# Single replacements in a nanobody against a DUF1292 protein

The target is a DUF1292 domain-containing protein from Bacillaceae.

Target sequence: MEKVKVGEIFTLIGEDDQEQDIEVLATLTLEGNDYAAVAFADDVREQSQEDMDIFFLKVDSEGDLTGIDDDNEFAKVSTAFSENMG

Starting nanobody sequence: EVQLVESGGGLVQPGGSLRLSCAASGFTSSTGIMGWFRQAPGQEREFVAWIYLFDGRPYYSDSAKGRFTISRDNAKNTVYLQMNSLKPEDTGVYFCAKLHLSKSTGEIYLSWGQGTQVTVSS

Predicted starting complex, target first:
Amino acid sequence: MEKVKVGEIFTLIGEDDQEQDIEVLATLTLEGNDYAAVAFADDVREQSQEDMDIFFLKVDSEGDLTGIDDDNEFAKVSTAFSENMG
Amino acid sequence: EVQLVESGGGLVQPGGSLRLSCAASGFTSSTGIMGWFRQAPGQEREFVAWIYLFDGRPYYSDSAKGRFTISRDNAKNTVYLQMNSLKPEDTGVYFCAKLHLSKSTGEIYLSWGQGTQVTVSS
Repeated sequence: MEKVKVGEIFTLIGEDDQEQDIEVLATLTLEGNDYAAVAFADDVREQSQEDMDIFFLKVDSEGDLTGIDDDNEFAKVSTAFSENMG
Repeated sequence: EVQLVESGGGLVQPGGSLRLSCAASGFTSSTGIMGWFRQAPGQEREFVAWIYLFDGRPYYSDSAKGRFTISRDNAKNTVYLQMNSLKPEDTGVYFCAKLHLSKSTGEIYLSWGQGTQVTVSS
């Protein structure tokens, strides 16, 4: 089973058939689960700015990215990314 | 550079309500996550709520669930925290935060506002 890797591109598909490419910028394993910090690919590539907006997704059993469903899980993930990656 | 400005804090009685605002300016978009943290004197800053800007999905701490509602208005680059049923334990400085990644260092970090004081006292 392949891990999600930094630099990998995924497509988010919303219920309105909205498609957005996202890029994995960082990964983290927390309590046996794998997570990714991602940004929209358009923001990564053609932006002249030093910083970019990010958000977090969970790696499912198939190696795909999915939303974090639990509020406490999200809080732990956001804290771990901002504190451990600094 | 992103700048975050909080407003809406104040003094309120237990059981009361307040609505905080956080206006973002500088380089920002309708993507990413913004949220609220709070800090009582002598304590560490603690998480209150996050919101995904692109779809509005909220996440709350246990202490906020059921009492606080985070929302956003992307047209105004503003995030709100509606606080109901306030308790003395909610007293503290409330900070707006936004998550970033530095392209040059790869570091994930938070930008912070100046904070707005919330005091819940009878």

None of these nanobodies has been made or assayed; all structures and effects on binding are predictions.

## 1. Leu101Tyr

Leu101Tyr, in the nanobody's CDR3 loop, is computed to be favorable relative to the starting design. The leucine rests against target Leu25, while its backbone hydrogen-bonds to that of target Met52. Tyrosine keeps these interactions and also lies against target Met52 and Ile54. The larger ring probably covers this hydrophobic patch more fully. Elsewhere, binder Lys103 gains contact with target Val44, and binder Thr31 loses a hydrogen bond to target Asp43. This variant becomes the current lead.

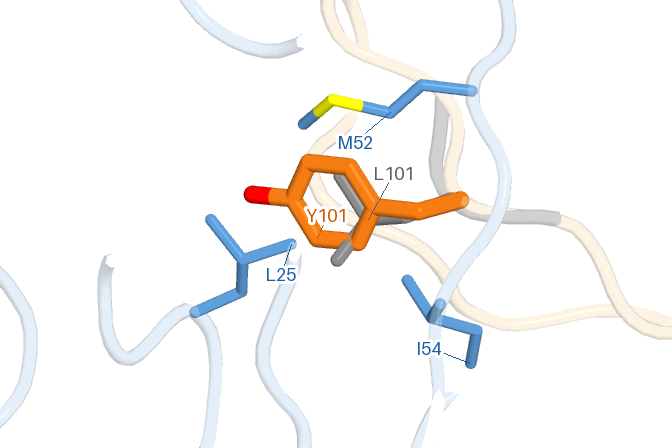
Leu101Tyr, with the old side chain in gray, the new one in orange, and target Leu25, Met52 and Ile54 in blue. Dashes in these pictures mark polar contacts in a single prediction; the discussion ignores those that don't recur across predictions.

## 2. Lys103Val

Also in CDR3, Lys103Val is computed to be neutral. The lysine hydrogen-bonds to the target backbone at Asp43, Val44, Glu46 and Gln49, and pairs backbone to backbone with Glu50. Valine gives these up, but stays against target Met52 and makes a backbone hydrogen bond to Asp51. The contacts do not explain why so much can be lost at no clear cost. The current lead keeps lysine.

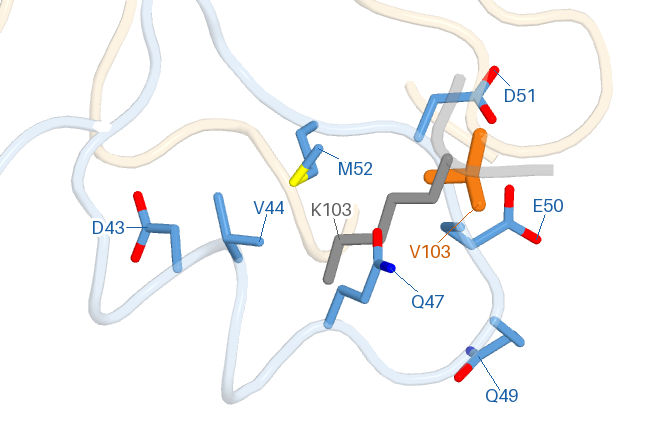
Lys103Val beside target Asp43, Val44, Gln49, Glu50, Asp51 and Met52.

## 3. Leu99Glu

The CDR3 replacement Leu99Glu makes no appreciable computed difference. Like leucine, glutamate lies against target Ile54 and Phe56, and it adds hydrogen bonds to target Ser78 and Ser82. Binder Trp50, however, loses its own bond to Ser78. That loss and the cost of drawing a charge out of water may offset the new bonds. Leu99 is retained.

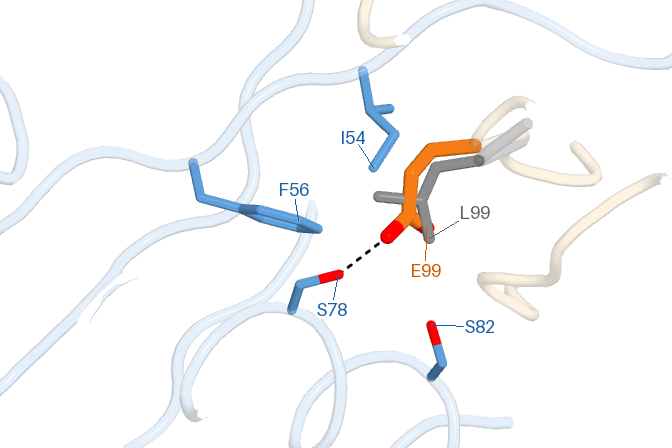
Leu99Glu with target Ile54, Phe56, Ser78 and Ser82.

## 4. Tyr59Arg

In CDR2, Tyr59Arg is computed to be strongly unfavorable. The tyrosine sits against target Ile68, Asp71 and Phe74 and hydrogen-bonds to the backbone of Ile68. With arginine, the complex cannot be modelled reliably, so new contacts are unknown. A positive charge might seem suited to this acidic stretch of the target, but it apparently cannot substitute for the fit of the ring. The current lead is unchanged.

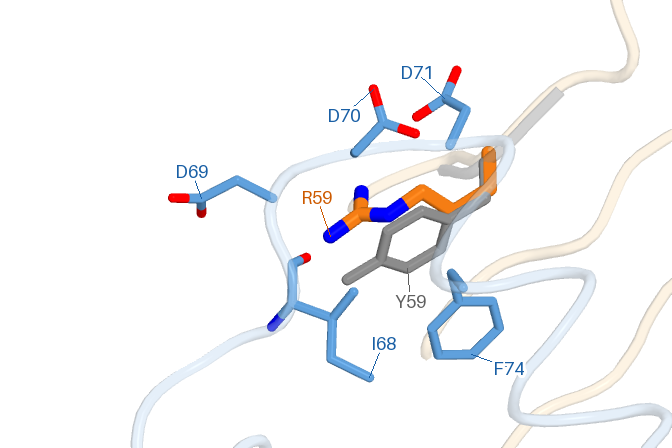
Tyr59Arg, superimposed on the current lead's pose, near target Ile68, Asp69, Asp70, Asp71 and Phe74.

## 5. Ser102Tyr

The computed effect of Ser102Tyr, in CDR3, is neutral. Serine only grazes target Glu50 and Asp51, whereas tyrosine leans on Glu50. Binder His100 also gains a hydrogen bond and close contact with target Asp51, while binder Tyr109 no longer rests against that residue. The contacts seem to be redistributed without net benefit, and the replacement is not kept.

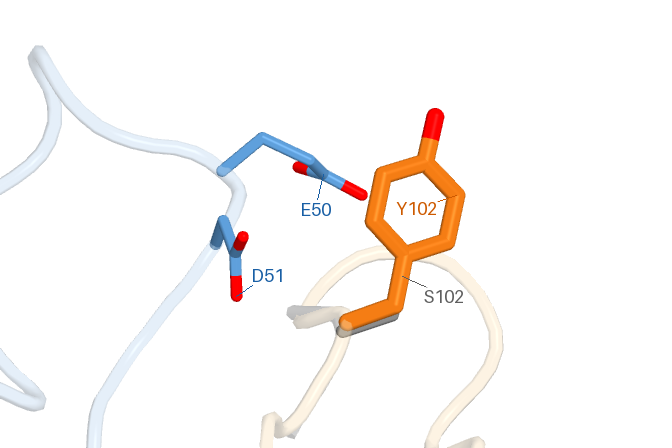
Ser102Tyr next to target Glu50 and Asp51.

## 6. Tyr101Asp

Tyr101Asp is computed to be highly unfavorable. It removes the CDR3 ring that covers target Leu25, Met52 and Ile54, and no dependable binding arrangement emerges for the variant. A short, charged side chain is probably a poor partner for this nonpolar patch, especially on an acidic protein. The order of tyrosine, then leucine, then aspartate fits a preference for broad hydrophobic coverage. Tyr101 stays.

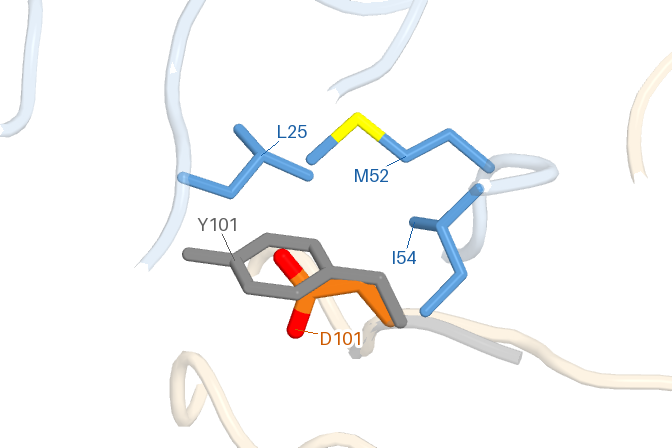
Tyr101Asp with target Leu25, Met52 and Ile54.

## 7. Ser104Tyr

With Ser104Tyr, predicted binding is essentially unchanged. Serine and tyrosine alike make only glancing contact with target Glu50, so the added ring appears to find no useful surface from this CDR3 position. The current lead keeps serine.

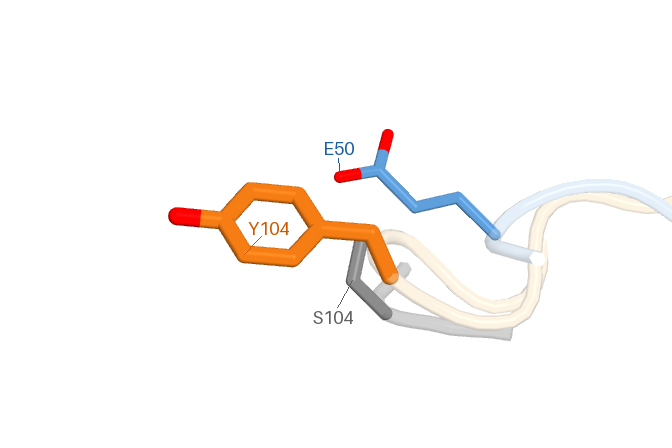
Ser104Tyr near target Glu50.

## 8. Ser102His

Ser102His is computed to be neutral. Where serine merely brushes target Glu50 and Asp51, histidine lies against Glu50 and hydrogen-bonds to it. A loop glutamate is usually well hydrated, so the bond may simply replace one with water. Neither ring tried at this CDR3 position turns closer contact into a predicted gain, and Ser102 remains.

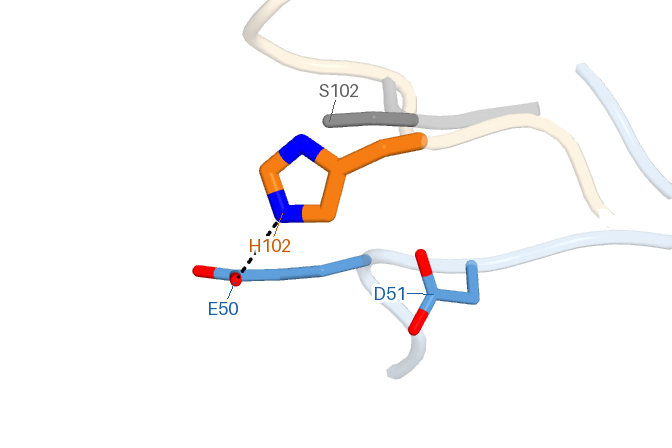
Ser102His alongside target Glu50 and Asp51.

## 9. Ser29Tyr

In CDR1, the computed result of Ser29Tyr is neutral. Serine hydrogen-bonds to target Asp53, while tyrosine finds no lasting partner, and binder Phe27 loses contact with target Gln49. These interactions seem dispensable, perhaps because other binder residues also engage Asp53. The variant is not carried forward.

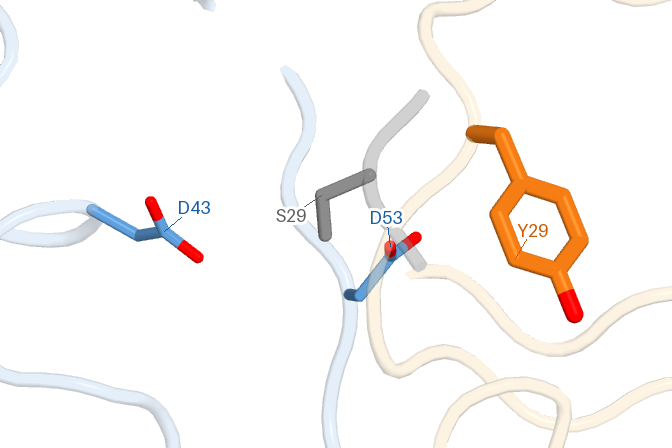
Ser29Tyr with target Asp43 and Asp53.

## 10. Thr28His

Thr28His leaves predicted binding about where it was. Neither threonine nor histidine engages the target consistently in this comparison, which fits a CDR1 position at the rim of the interface. The current lead retains Thr28.

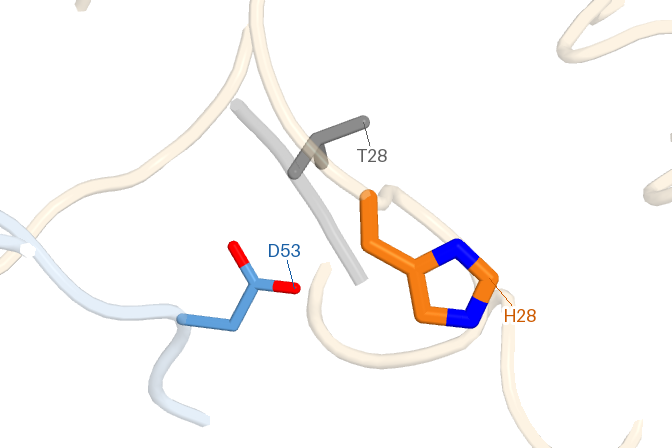
Thr28His, shown with target Asp53.

## 11. Ile108Tyr

The CDR3 replacement Ile108Tyr is computed to be unfavorable. Isoleucine fits against target Ile54, Phe81 and Ser82. Tyrosine keeps Ile54 and Phe81 and reaches target Ala37, Phe56 and Met85. Elsewhere, hydrogen bonds disappear between binder Asp62 and target Asn72, and between binder Lys103 and the backbone of target Val44. The bulky ring may shift how the nanobody sits, so that touching more of the target gives a poorer overall fit. Ile108 is kept.

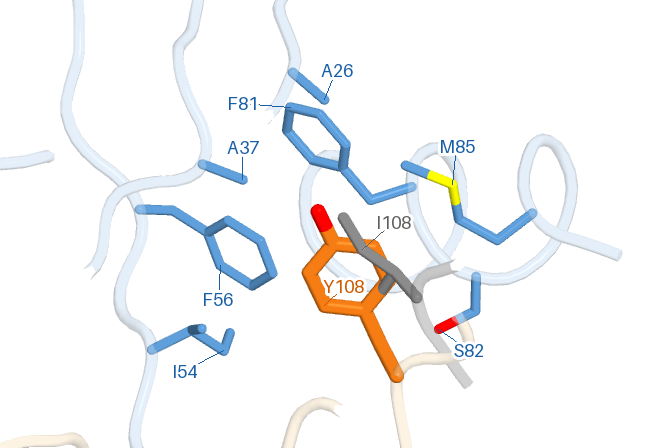
Ile108Tyr among target Ala37, Ile54, Phe56, Phe81, Ser82 and Met85.

## 12. Tyr59Asn

An unfavorable effect is computed for Tyr59Asn in CDR2. Asparagine hydrogen-bonds to target Asp71, but lacks the tyrosine's bond to the Ile68 backbone and its ring contacts with Ile68, Asp71 and Phe74. Binder Ile33, Trp50 and Asp62 also lose interactions, although binder Thr31 regains its bond to target Asp43. Together with the arginine variant, this suggests that polar groups suited to the nearby aspartates cannot make up for the tyrosine, which stays in the current lead.

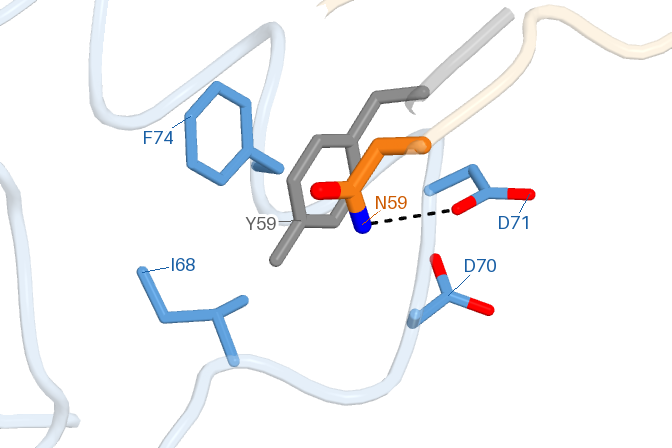
Tyr59Asn beside target Ile68, Asp70, Asp71 and Phe74.

## 13. Pro58Lys

Pro58Lys, in CDR2, is computed to have little effect either way. Both residues make only marginal contact with target Asp71, and lysine forms no salt bridge. Adding positive charge in the vicinity of an acidic surface is apparently not enough. Proline is retained.

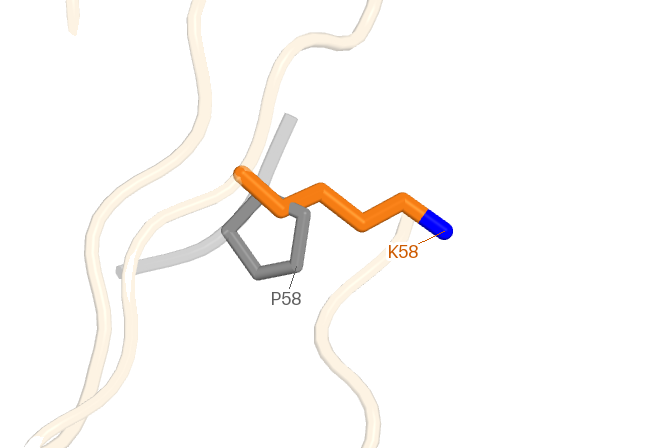
Pro58Lys, with no target residue near enough to be shown.

## 14. Gly32Met

Gly32Met is computed to be unfavorable. The backbone of this CDR1 glycine hydrogen-bonds to target Asp53; methionine presses against Asp53 without that bond. A nonpolar side chain is poor company for a carboxylate, and glycine's small size may be what lets the backbone approach. The current lead keeps Gly32.

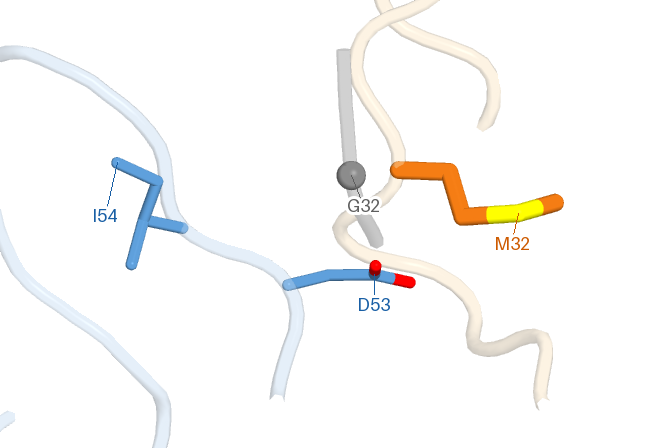
Gly32Met next to target Asp53 and Ile54.

## 15. Ile33Leu

For Ile33Leu, in CDR1, the computed effect is favorable. Isoleucine contacts target Phe55, Phe56 and Phe74, while leucine keeps only Phe56 and Phe74. Binder Glu107 gains contact with target Gly86, but binder Thr31 parts from target Phe40, and binder Lys103 loses its bond to the target's Val44 backbone. These changes do not readily explain the gain; moving the branch point away from the backbone may ease the fit against the aromatic rings. The variant, carrying Tyr101 and Leu33, becomes the current lead.

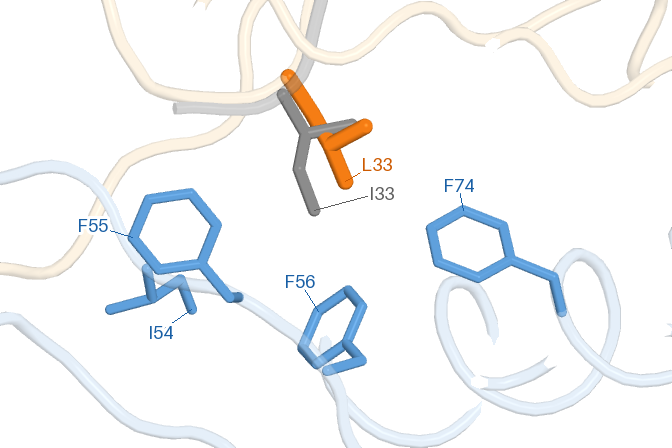
Ile33Leu with target Ile54, Phe55, Phe56 and Phe74.

## 16. Lys103Val

Made now in the presence of Leu33, Lys103Val is computed to be unfavorable. Valine preserves the backbone pairing with target Glu50 and contact with Glu50 and Met52, but loses the lysine's bonds to the target backbone at Asp43, Glu46 and Gln49. Binder Ser102 and Ser104 also lose hydrogen bonds to target Glu50, while binder Thr31 regains contact with target Phe40.

The serine losses do not appear in variant 2, where the same replacement is neutral, and may account for the difference. A result in one background need not hold in another. Lys103 remains.

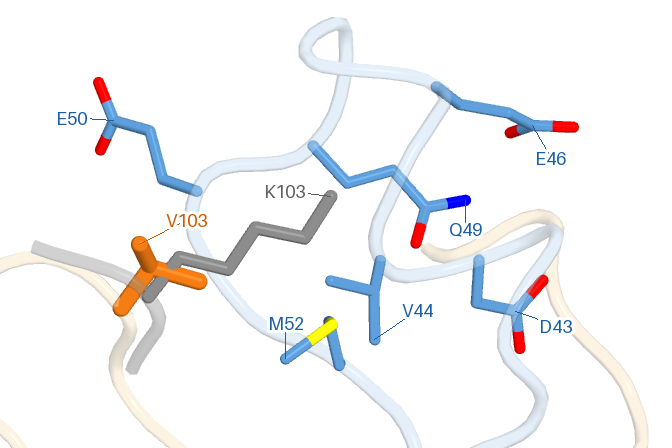
Lys103Val near target Asp43, Val44, Glu46, Gln49, Glu50 and Met52.

## 17. Phe54Leu

The CDR2 replacement Phe54Leu is computed to be favorable. Although the phenylalanine touches target Phe40 and Phe55 in the starting design, it has no consistent partner in the current lead. Leucine settles against both rings, and binder Lys103 recovers its bond to the backbone of target Val44. The smaller side chain probably fits this aromatic surface more easily. This variant becomes the current lead.

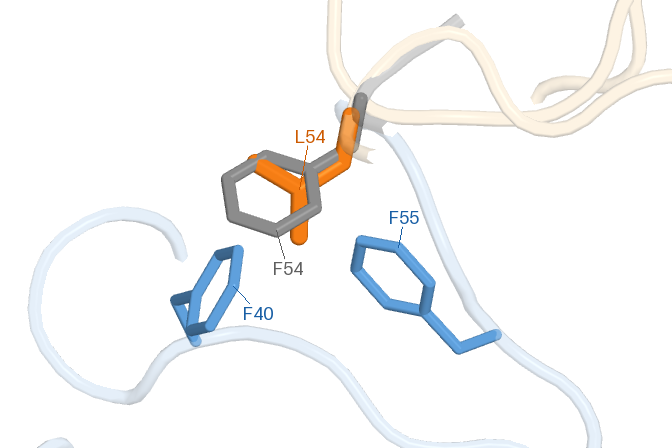
Phe54Leu beside target Phe40 and Phe55.

## The resulting design

The best design of the series combines Leu101Tyr, Ile33Leu and Phe54Leu. Its interface is modelled with confidence, and its predicted binding is far more favorable than that of the starting nanobody.

Final sequence: EVQLVESGGGLVQPGGSLRLSCAASGFTSSTGLMGWFRQAPGQEREFVAWIYLLDGRPYYSDSAKGRFTISRDNAKNTVYLQMNSLKPEDTGVYFCAKLHYSKSTGEIYLSWGQGTQVTVSS

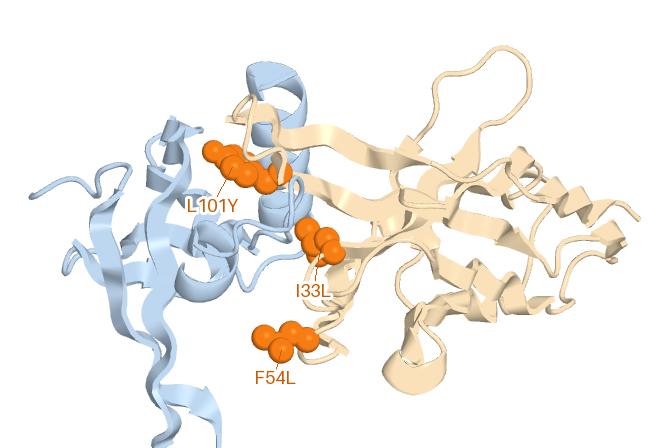
The whole final complex, with the target in pale blue, the nanobody in pale orange, and the side chains from Ile33Leu, Phe54Leu and Leu101Tyr as orange spheres.

## What this target wants from a binder

The predictions favor well-fitted hydrophobic side chains across the target's nonpolar face. Tyrosine at binder position 101 covers target Leu25, Met52 and Ile54, while tyrosine at 59 combines contact with target Phe74 and a bond to the Ile68 backbone. Leucine is preferred at binder position 33, against target Phe56 and Phe74, and at 54, against target Phe40 and Phe55. At binder position 108, isoleucine fares better than the larger tyrosine.

Around this core, the predictions favor glycine at binder position 32, whose backbone reaches target Asp53, and, at least alongside Leu33, lysine at 103 to engage the target backbone between Asp43 and Gln49. Binder positions 28, 29, 58, 99, 102 and 104 tolerate the replacements tried but gain nothing clear from them.

The changes to avoid are those that trade either key tyrosine for a charged or small polar residue, or add bulk at binder positions 32 and 108. Although the target is acidic, neither added positive charge helps: predicted binding appears to depend more on how well each side chain fits its own patch.